The target is a Fis family transcriptional regulator from Nitrobacteraceae.

Target sequence: MDMFAPSSDPSEVVTMLIGATVHEVERELMLQTLARCDGNRTHAARVLGVSVRTMRNKIRQYSADGADVPAHG

Starting nanobody, numbered sequentially rather than by an antibody scheme: QVQLQESGGGLVQAGGSLRLSCAASGTLPGNNIMGWYRQAPGKEREFVAAINTNGYTLYADSVKGRFTISRDNAKNTVYLQMNSLKPEDTAVYYCAVYTFVSGGSKNNLYWGQGTQVTVSS

This is the structural model for those sequences.
Amino acid sequence: MDMFAPSSDPSEVVTMLIGATVHEVERELMLQTLARCDGNRTHAARVLGVSVRTMRNKIRQYSADGADVPAHG
Amino acid sequence: QVQLQESGGGLVQAGGSLRLSCAASGTLPGNNIMGWYRQAPGKEREFVAAINTNGYTLYADSVKGRFTISRDNAKNTVYLQMNSLKPEDTAVYYCAVYTFVSGGSKNNLYWGQGTQVTVSS
């Protein structure tokens, strides 16, 4: 179980993010999407609507910052 | 490392009230979301309510109007006031804290050990 109920109103969920930085929210969304894609960067990029290159660059940045990046399993 | 301790569970009659508390120990980043989940026997853990550090709240539809979440930021403590309790509210209630960390924590979501709430008809 992640943070919220699956049927939560998106506007209410977004309101819960107030106080976090855009960078913090972006990183969390990208890492959680990657985890749900079993570490498959190509699949996660498609879900997020970004290029595979963008996904790879962001993951490299997060990994350099010490985040626990899901591995392709 | 954040540790969570729930209290306030117990046995109560249908229509009654209980107030749960959960204190977080350790260093808690300023941007966080505290919340409550519950798990009845044989069922999946489900979301109940959440509150962020700015006081915005989110409730599961099944508890809206009956449950109220609040927090004391100075004590890093979250509360759940449960009114008009029903037998279907019977579950183990878990406190949870989600943190937004800058620069690489492996642990963004912390769970308490749970407190039993039993609502008799």

All structures and binding outcomes here are computed predictions, and none has been checked by experiment.

The first variant makes the replacements F100R, G103Y and K106D in the binder's CDR3, and it is predicted to bind more weakly than the start. The model cannot place either design on the target with confidence, so contacts offer no explanation. The start remains the incumbent, the design on which the next variant is built.

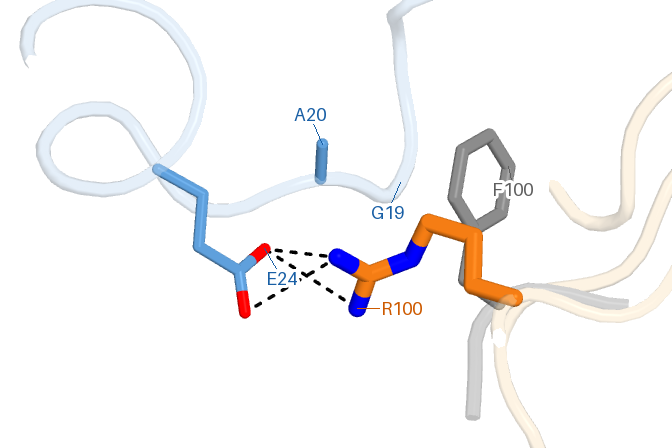
Binder replacement F100R near target G19, A20 and E24, with the old side chain gray, the new one orange and target residues blue. Here and below, any dashes link polar atoms that lie close in one sampled model; the discussion ignores those that don't recur across predictions.

Variant 2 pairs Y56K in CDR2 with F100Y in CDR3, and it ranks lower than the start. One replacement adds a positive charge and the other a hydroxyl group, but without a reliable pose neither can be tied to a target residue.

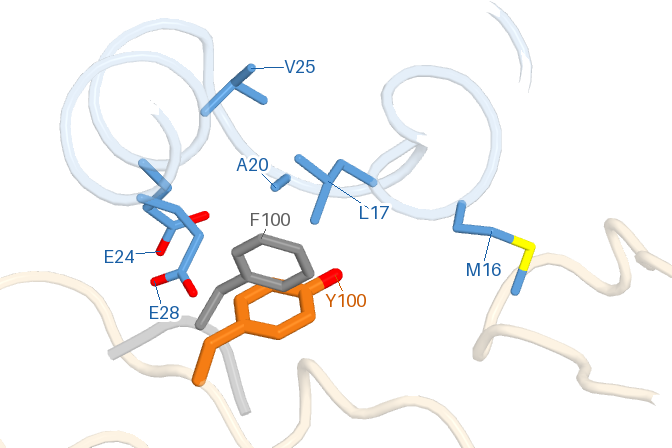
F100Y beside target M16, L17, A20, E24, V25 and E28.

Variant 3 combines P29G and N31A in CDR1 with Y98F and V101Y in CDR3. Predicted affinity increases, and it becomes the incumbent. The binder now has a defined pose, with its A31 against target G19 and A20 and its F98 against target M3 and E28. Both positions have shed polar groups, which plausibly makes them easier to bury. Binder G29 and Y101 make no persistent contact, though they could affect loop shape, so the credit belongs to the set.

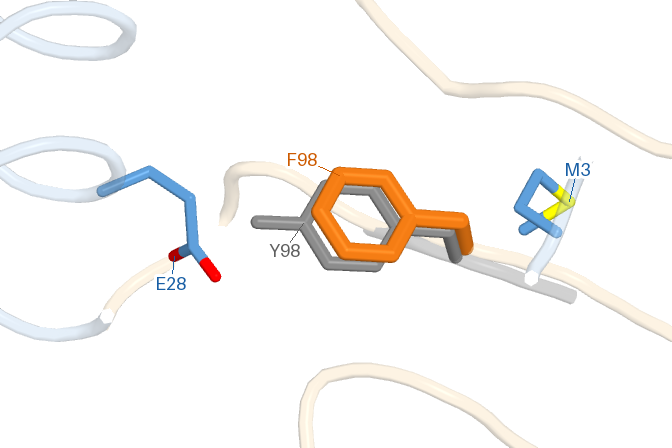
Y98F with target M3 and E28.

With T57L, L58I, F100V and N108F, variant 4 is predicted to bind far more weakly. In the incumbent, T57 grazes target M16, L58 rests on target F4 and E12, F100 covers target L17, A20 and E24, and N108 hydrogen-bonds to target E28. The variant has no dependable pose. Valine offers less surface than a ring, and phenylalanine has no side-chain donor for a glutamate, so either change could contribute.

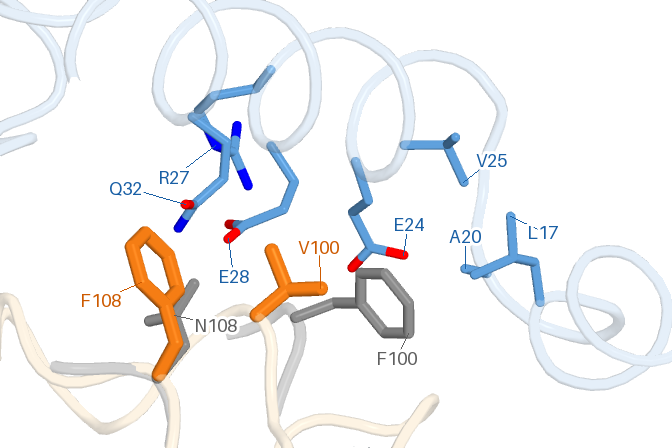
F100V and N108F among target residues including L17, A20, E24 and E28.

Variant 5 carries G30R in CDR1 and L109Q in CDR3, and predicted binding is stronger. Where glycine had no lasting contact, binder R30 forms a salt bridge with target E24 and a hydrogen bond to the backbone of target G19. Arginine suits such a site because its positively charged tip can serve a carboxylate and a carbonyl together. Position 109 only shifts a glancing contact from target M1 to Q32, making R30 the likelier cause. Both replacements are carried forward.

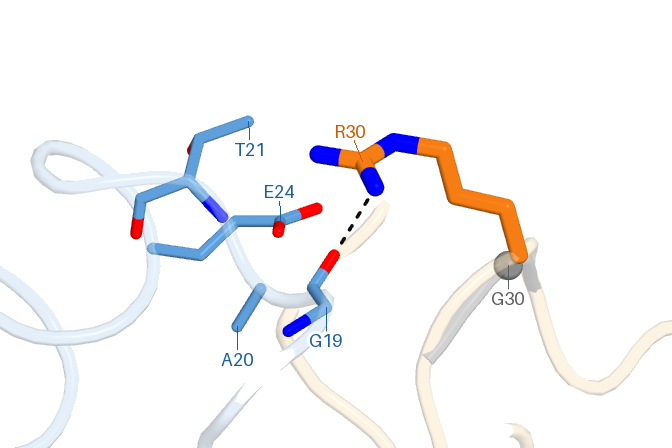
G30R next to target G19, A20, T21 and E24.

Variant 6 introduces I33L, A50S and L58M, and predicted affinity decreases sharply. These binder positions surround target M16. I33 lies against it and target M3, L58 against it and target F4 and E12, while A50 skims it and F4. The replacements are chemically mild, yet the model can no longer settle on a pose, suggesting that this largely nonpolar patch depends on exact shape.

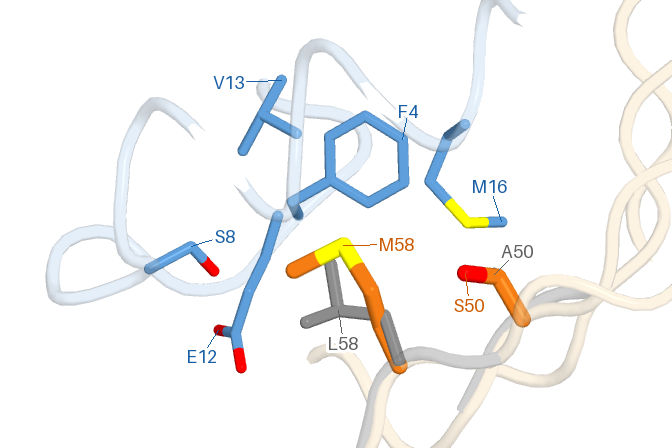
L58M and A50S with target F4, S8, E12, V13 and M16.

The replacements in variant 7 are R30Q, L58H and Q109Y, and by the model it is less likely to bind. Binder Q30 loses arginine's links to target E24 and G19, and A31 also leaves G19. Binder H58 exchanges target F4 for P6, stays on E12 and M16, and hydrogen-bonds to the E12 backbone, while Y109 bonds to the backbone of target M1. Binder I33 and F98 also pick up target F4, and F47 picks up P6. The losses in CDR1 appear to outweigh all these gains.

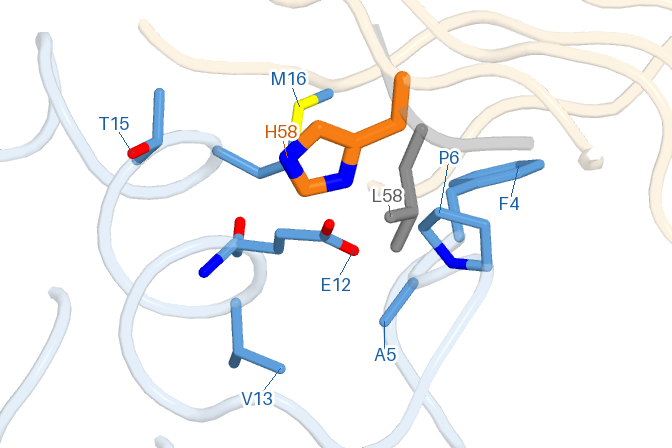
L58H among target residues including F4, P6, E12 and M16.

Variant 8, with N52R, Y101R and N108S, ranks far lower. In the incumbent, N52 of CDR2 sits on target M16 and hydrogen-bonds to the backbone of T15, M16 and I18. Binder Y101 leans on target R27, and N108 bonds to target E28. No trustworthy pose remains. A long arginine is unlikely to reproduce the close fit of a short amide to the backbone, which makes N52R a reasonable suspect, although it is not tested alone.

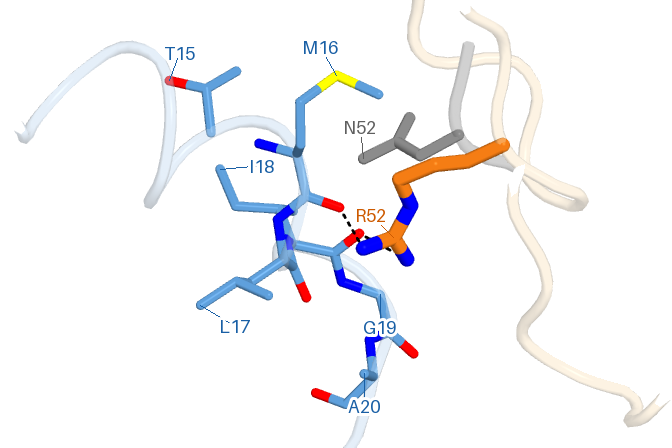
N52R alongside the target stretch from T15 to A20.

Next come A31I, Y101D, K106R and N108E in variant 9, whose predicted binding is much weaker. The incumbent has A31 against target G19 and A20, Y101 on target R27, K106 just reaching target G66 and D68, and N108 bonded to target E28. The variant cannot be placed reliably. Isoleucine may crowd the space that alanine fills, and a glutamate at 108 would probably repel E28.

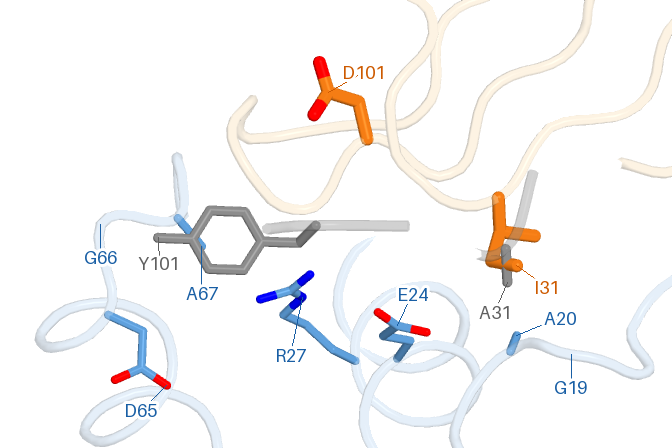
A31I and Y101D with target residues including G19, A20 and R27.

Variant 10 brings together T57H, L58I, F100V and G103D, and the model finds it far less likely to bind. Its pose is uncertain. Binder T57 and G103 had little or no contact to lose, whereas L58 lay on target F4, E12 and M16, and F100 spanned target A20, E24, V25 and E28. L58I and F100V also appear in variant 4, hinting that side chains branched close to the backbone fit at least one of these sites poorly.

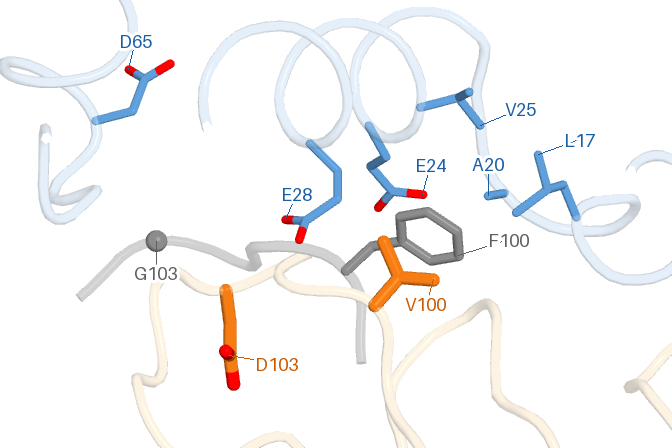
F100V and G103D with target L17, A20, E24, V25, E28 and D65.

In variant 11, A31L, I51W, F98I and S102E produce a large decrease in predicted affinity. Binder I51 and S102 only brushed target M16 and R27, respectively, while A31 fitted against target G19 and A20 and F98 against target M3. With no credible new pose, the cause is open. Extra bulk at 31 or 51 is a candidate, as is removing the aromatic ring that faces methionine.

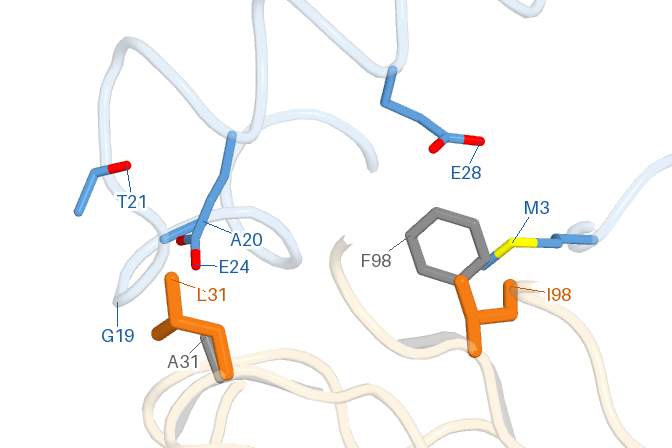
A31L and F98I with target residues including M3, G19 and A20.

Variant 12 contains I51W, Y56N and S105L, and it is predicted to bind more weakly. Binder positions 51 and 105 keep their faint contacts with target M16 and G66, respectively. At 56, tyrosine covered target T15 and I18, but asparagine reaches only T15. Binder N54 now meets I18, and A31 loses target G19. The missing ring may explain the decline. The pose survives with W51, so tryptophan alone probably does not account for variant 11.

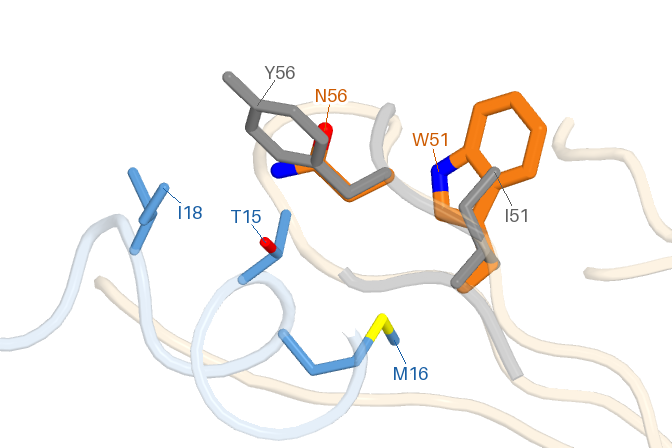
Y56N and I51W near target T15, M16 and I18.

A31Y, F98Q and F100N make up variant 13, which ranks lower than the incumbent. Its placement is unresolved. The binder rings that met target M3 and the surface around A20 and V25 become polar amides, which cost more to bury. Meanwhile, a large ring replaces the methyl group beside target G19. Any of these could disturb the fit.

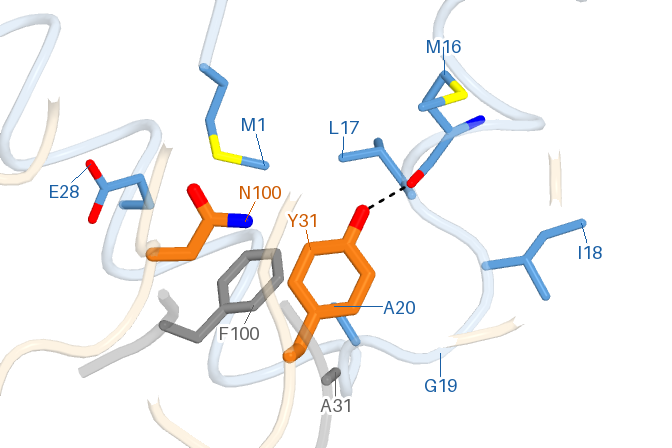
A31Y and F100N with target residues including L17, G19, A20 and E28.

For variant 14, the replacements are L58F, G103T and S105N, and predicted binding is far weaker. The model finds no convincing pose. Binder G103 had no regular partner and S105 only grazed target G66, so suspicion falls on position 58. A rigid ring may not fit where leucine nestles among target F4, E12 and M16.

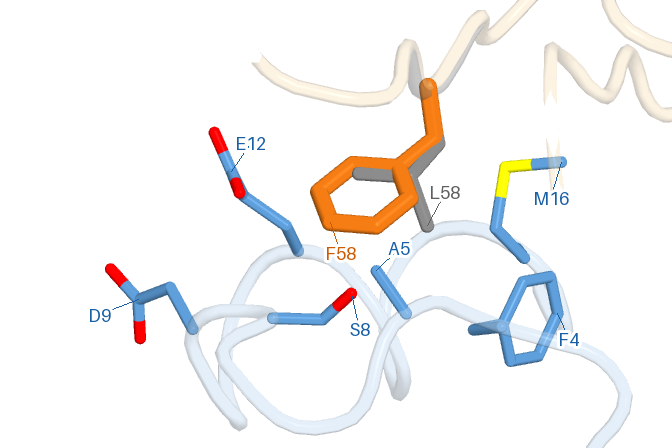
L58F among target residues including F4, E12 and M16.

Variant 15 joins R30Q to Y56V, and predicted affinity decreases. As in variant 7, binder Q30 gives up the salt bridge to target E24 and the hydrogen bond to G19, suggesting that a neutral amide cannot stand in for arginine. Binder V56 keeps target T15 but trades I18 for M16. Both positions lose partners, and their effects cannot be separated.

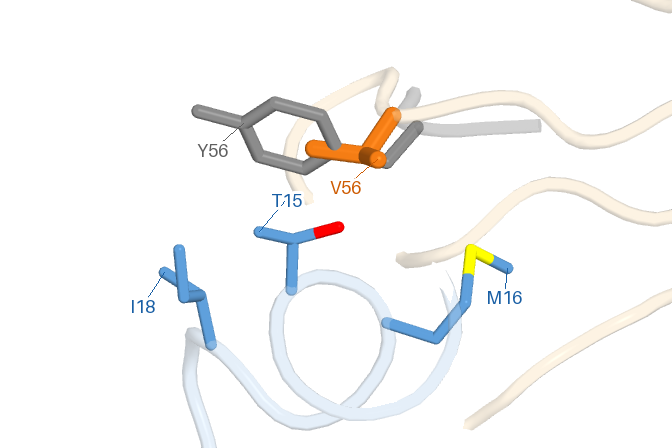
Y56V beside target T15, M16 and I18.

Variant 16 has I33L, A50P, L58H and F100L, and it ranks much lower. These replacements alter the binder's cluster around target M16 and remove the ring lying across target A20, E24, V25 and E28. No reliable pose results. Since H58 is compatible with a pose in variant 7, the other changes probably contribute. Proline, for example, may distort the strand leading into CDR2.

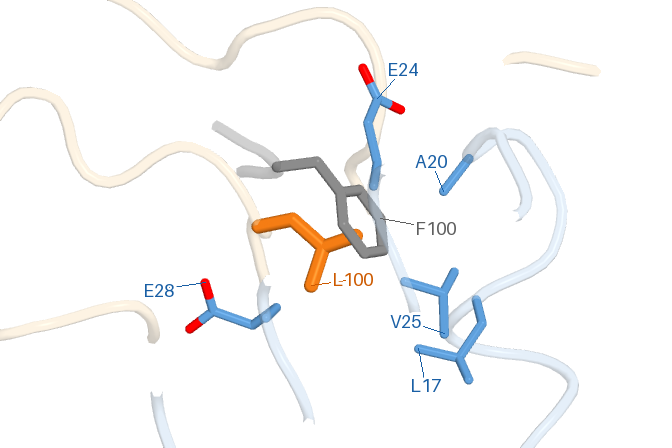
F100L with target L17, A20, E24, V25 and E28.

With N54E, Y101R and G103T, variant 17 is predicted to bind more tightly, and it replaces variant 5 as the incumbent. Binder E54 settles against target I18 and G19, which asparagine only skimmed. Where Y101 leaned on target R27, R101 makes a backbone hydrogen bond to it, forms a salt bridge with target E28 and lies against L31. Arginine's long stem and charged tip seem suited to this mixed nonpolar and acidic surface. Binder T103 comes within light contact of target R27 and D65. Elsewhere, binder K106 and N108 gain packing on target D68 and E28, respectively, while A31 loses G19. Y101R and G103T are thus tolerated here, adding to the suspicion on N52R and L58F in variants 8 and 14.

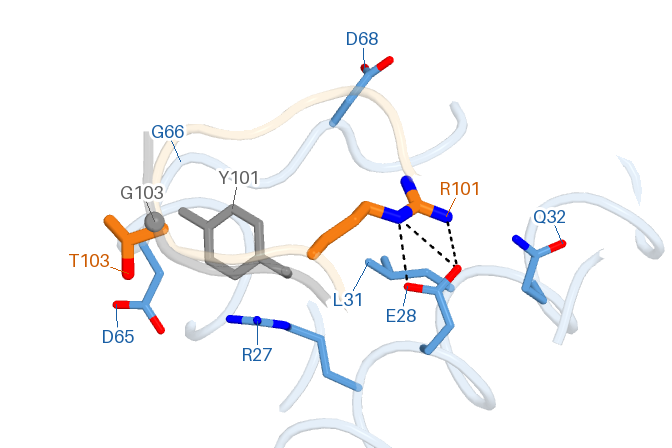
Y101R and G103T with target residues including R27, E28, L31 and D65.

Variant 18 makes S105P, K106S and N108S in CDR3. Predicted affinity increases, and all three are kept. Binder S106 lies against target A67 as well as D68 and hydrogen-bonds to the D68 backbone. Binder S108 no longer packs against target E28, but keeps the hydrogen bond and adds one to Q32. P105, like the serine before it, makes only light contact around target G66 and A67, though it may stiffen the loop. Binder F100 gains packing on E28, and the backbones of S102 and G104 bond to target H23 and R27, respectively, while R101 loses its salt bridge. Shorter side chains may let the whole loop sit closer.

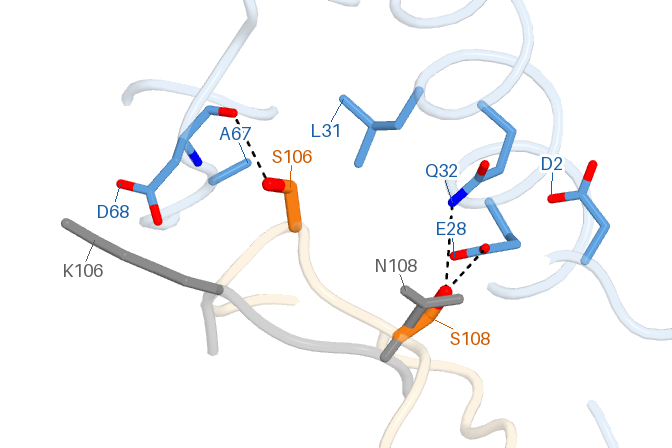
N108S and K106S with target residues including E28, Q32, A67 and D68.

Variant 18 is the best design overall. It ranks far higher than the start, although its predicted interface is only moderately confident.

Final sequence: QVQLQESGGGLVQAGGSLRLSCAASGTLGRANIMGWYRQAPGKEREFVAAINTEGYTLYADSVKGRFTISRDNAKNTVYLQMNSLKPEDTAVYYCAVFTFRSTGPSNSQYWGQGTQVTVSS

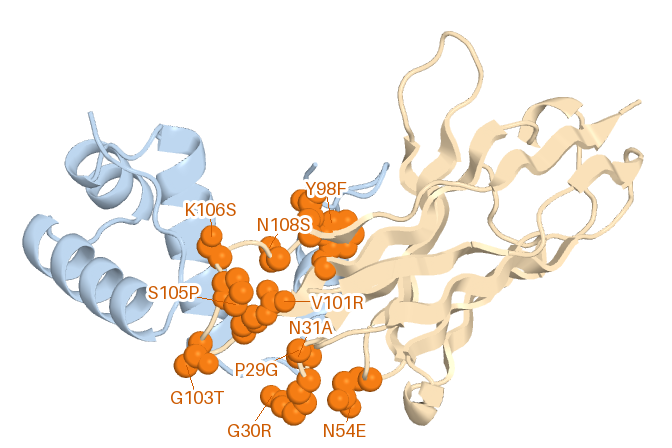
The final complex, with the target pale blue, the binder pale orange and side chains that differ from the start as orange spheres.

The predictions favor a binder that fits closely around the target stretch from T15 to A20. Binder N52 supplies a short amide for backbone hydrogen bonds, I33 and L58 flank target M16 with aliphatic side chains, and E54 and the ring of Y56 cover target I18. In CDR1, the model prefers arginine at 30 to pair with target E24, and a small residue at 31 against A20.

In CDR3, it favors phenylalanine at 98 for target M3 and at 100 for target L17, A20, E24 and E28. Small residues further along, S102, T103, G104, S106 and S108, provide close packing and hydrogen bonds to the target helix from H23 to Q32 and the segment from D65 to D68. Arginine is accepted at 101, but its salt bridge appears dispensable. Binder Q109 and framework residues R45, F47 and W111 hold the target's N-terminal end.

The predictions argue against bulk at binder positions 31 and 52, removing the charge at 30, losing the rings at 56, 98 or 100, and placing an acidic or large nonpolar residue at 108. Even conservative replacements around 33, 50 and 58 accompany much weaker predicted binding. Because every variant changes several residues together, each of these preferences is an inference from combinations.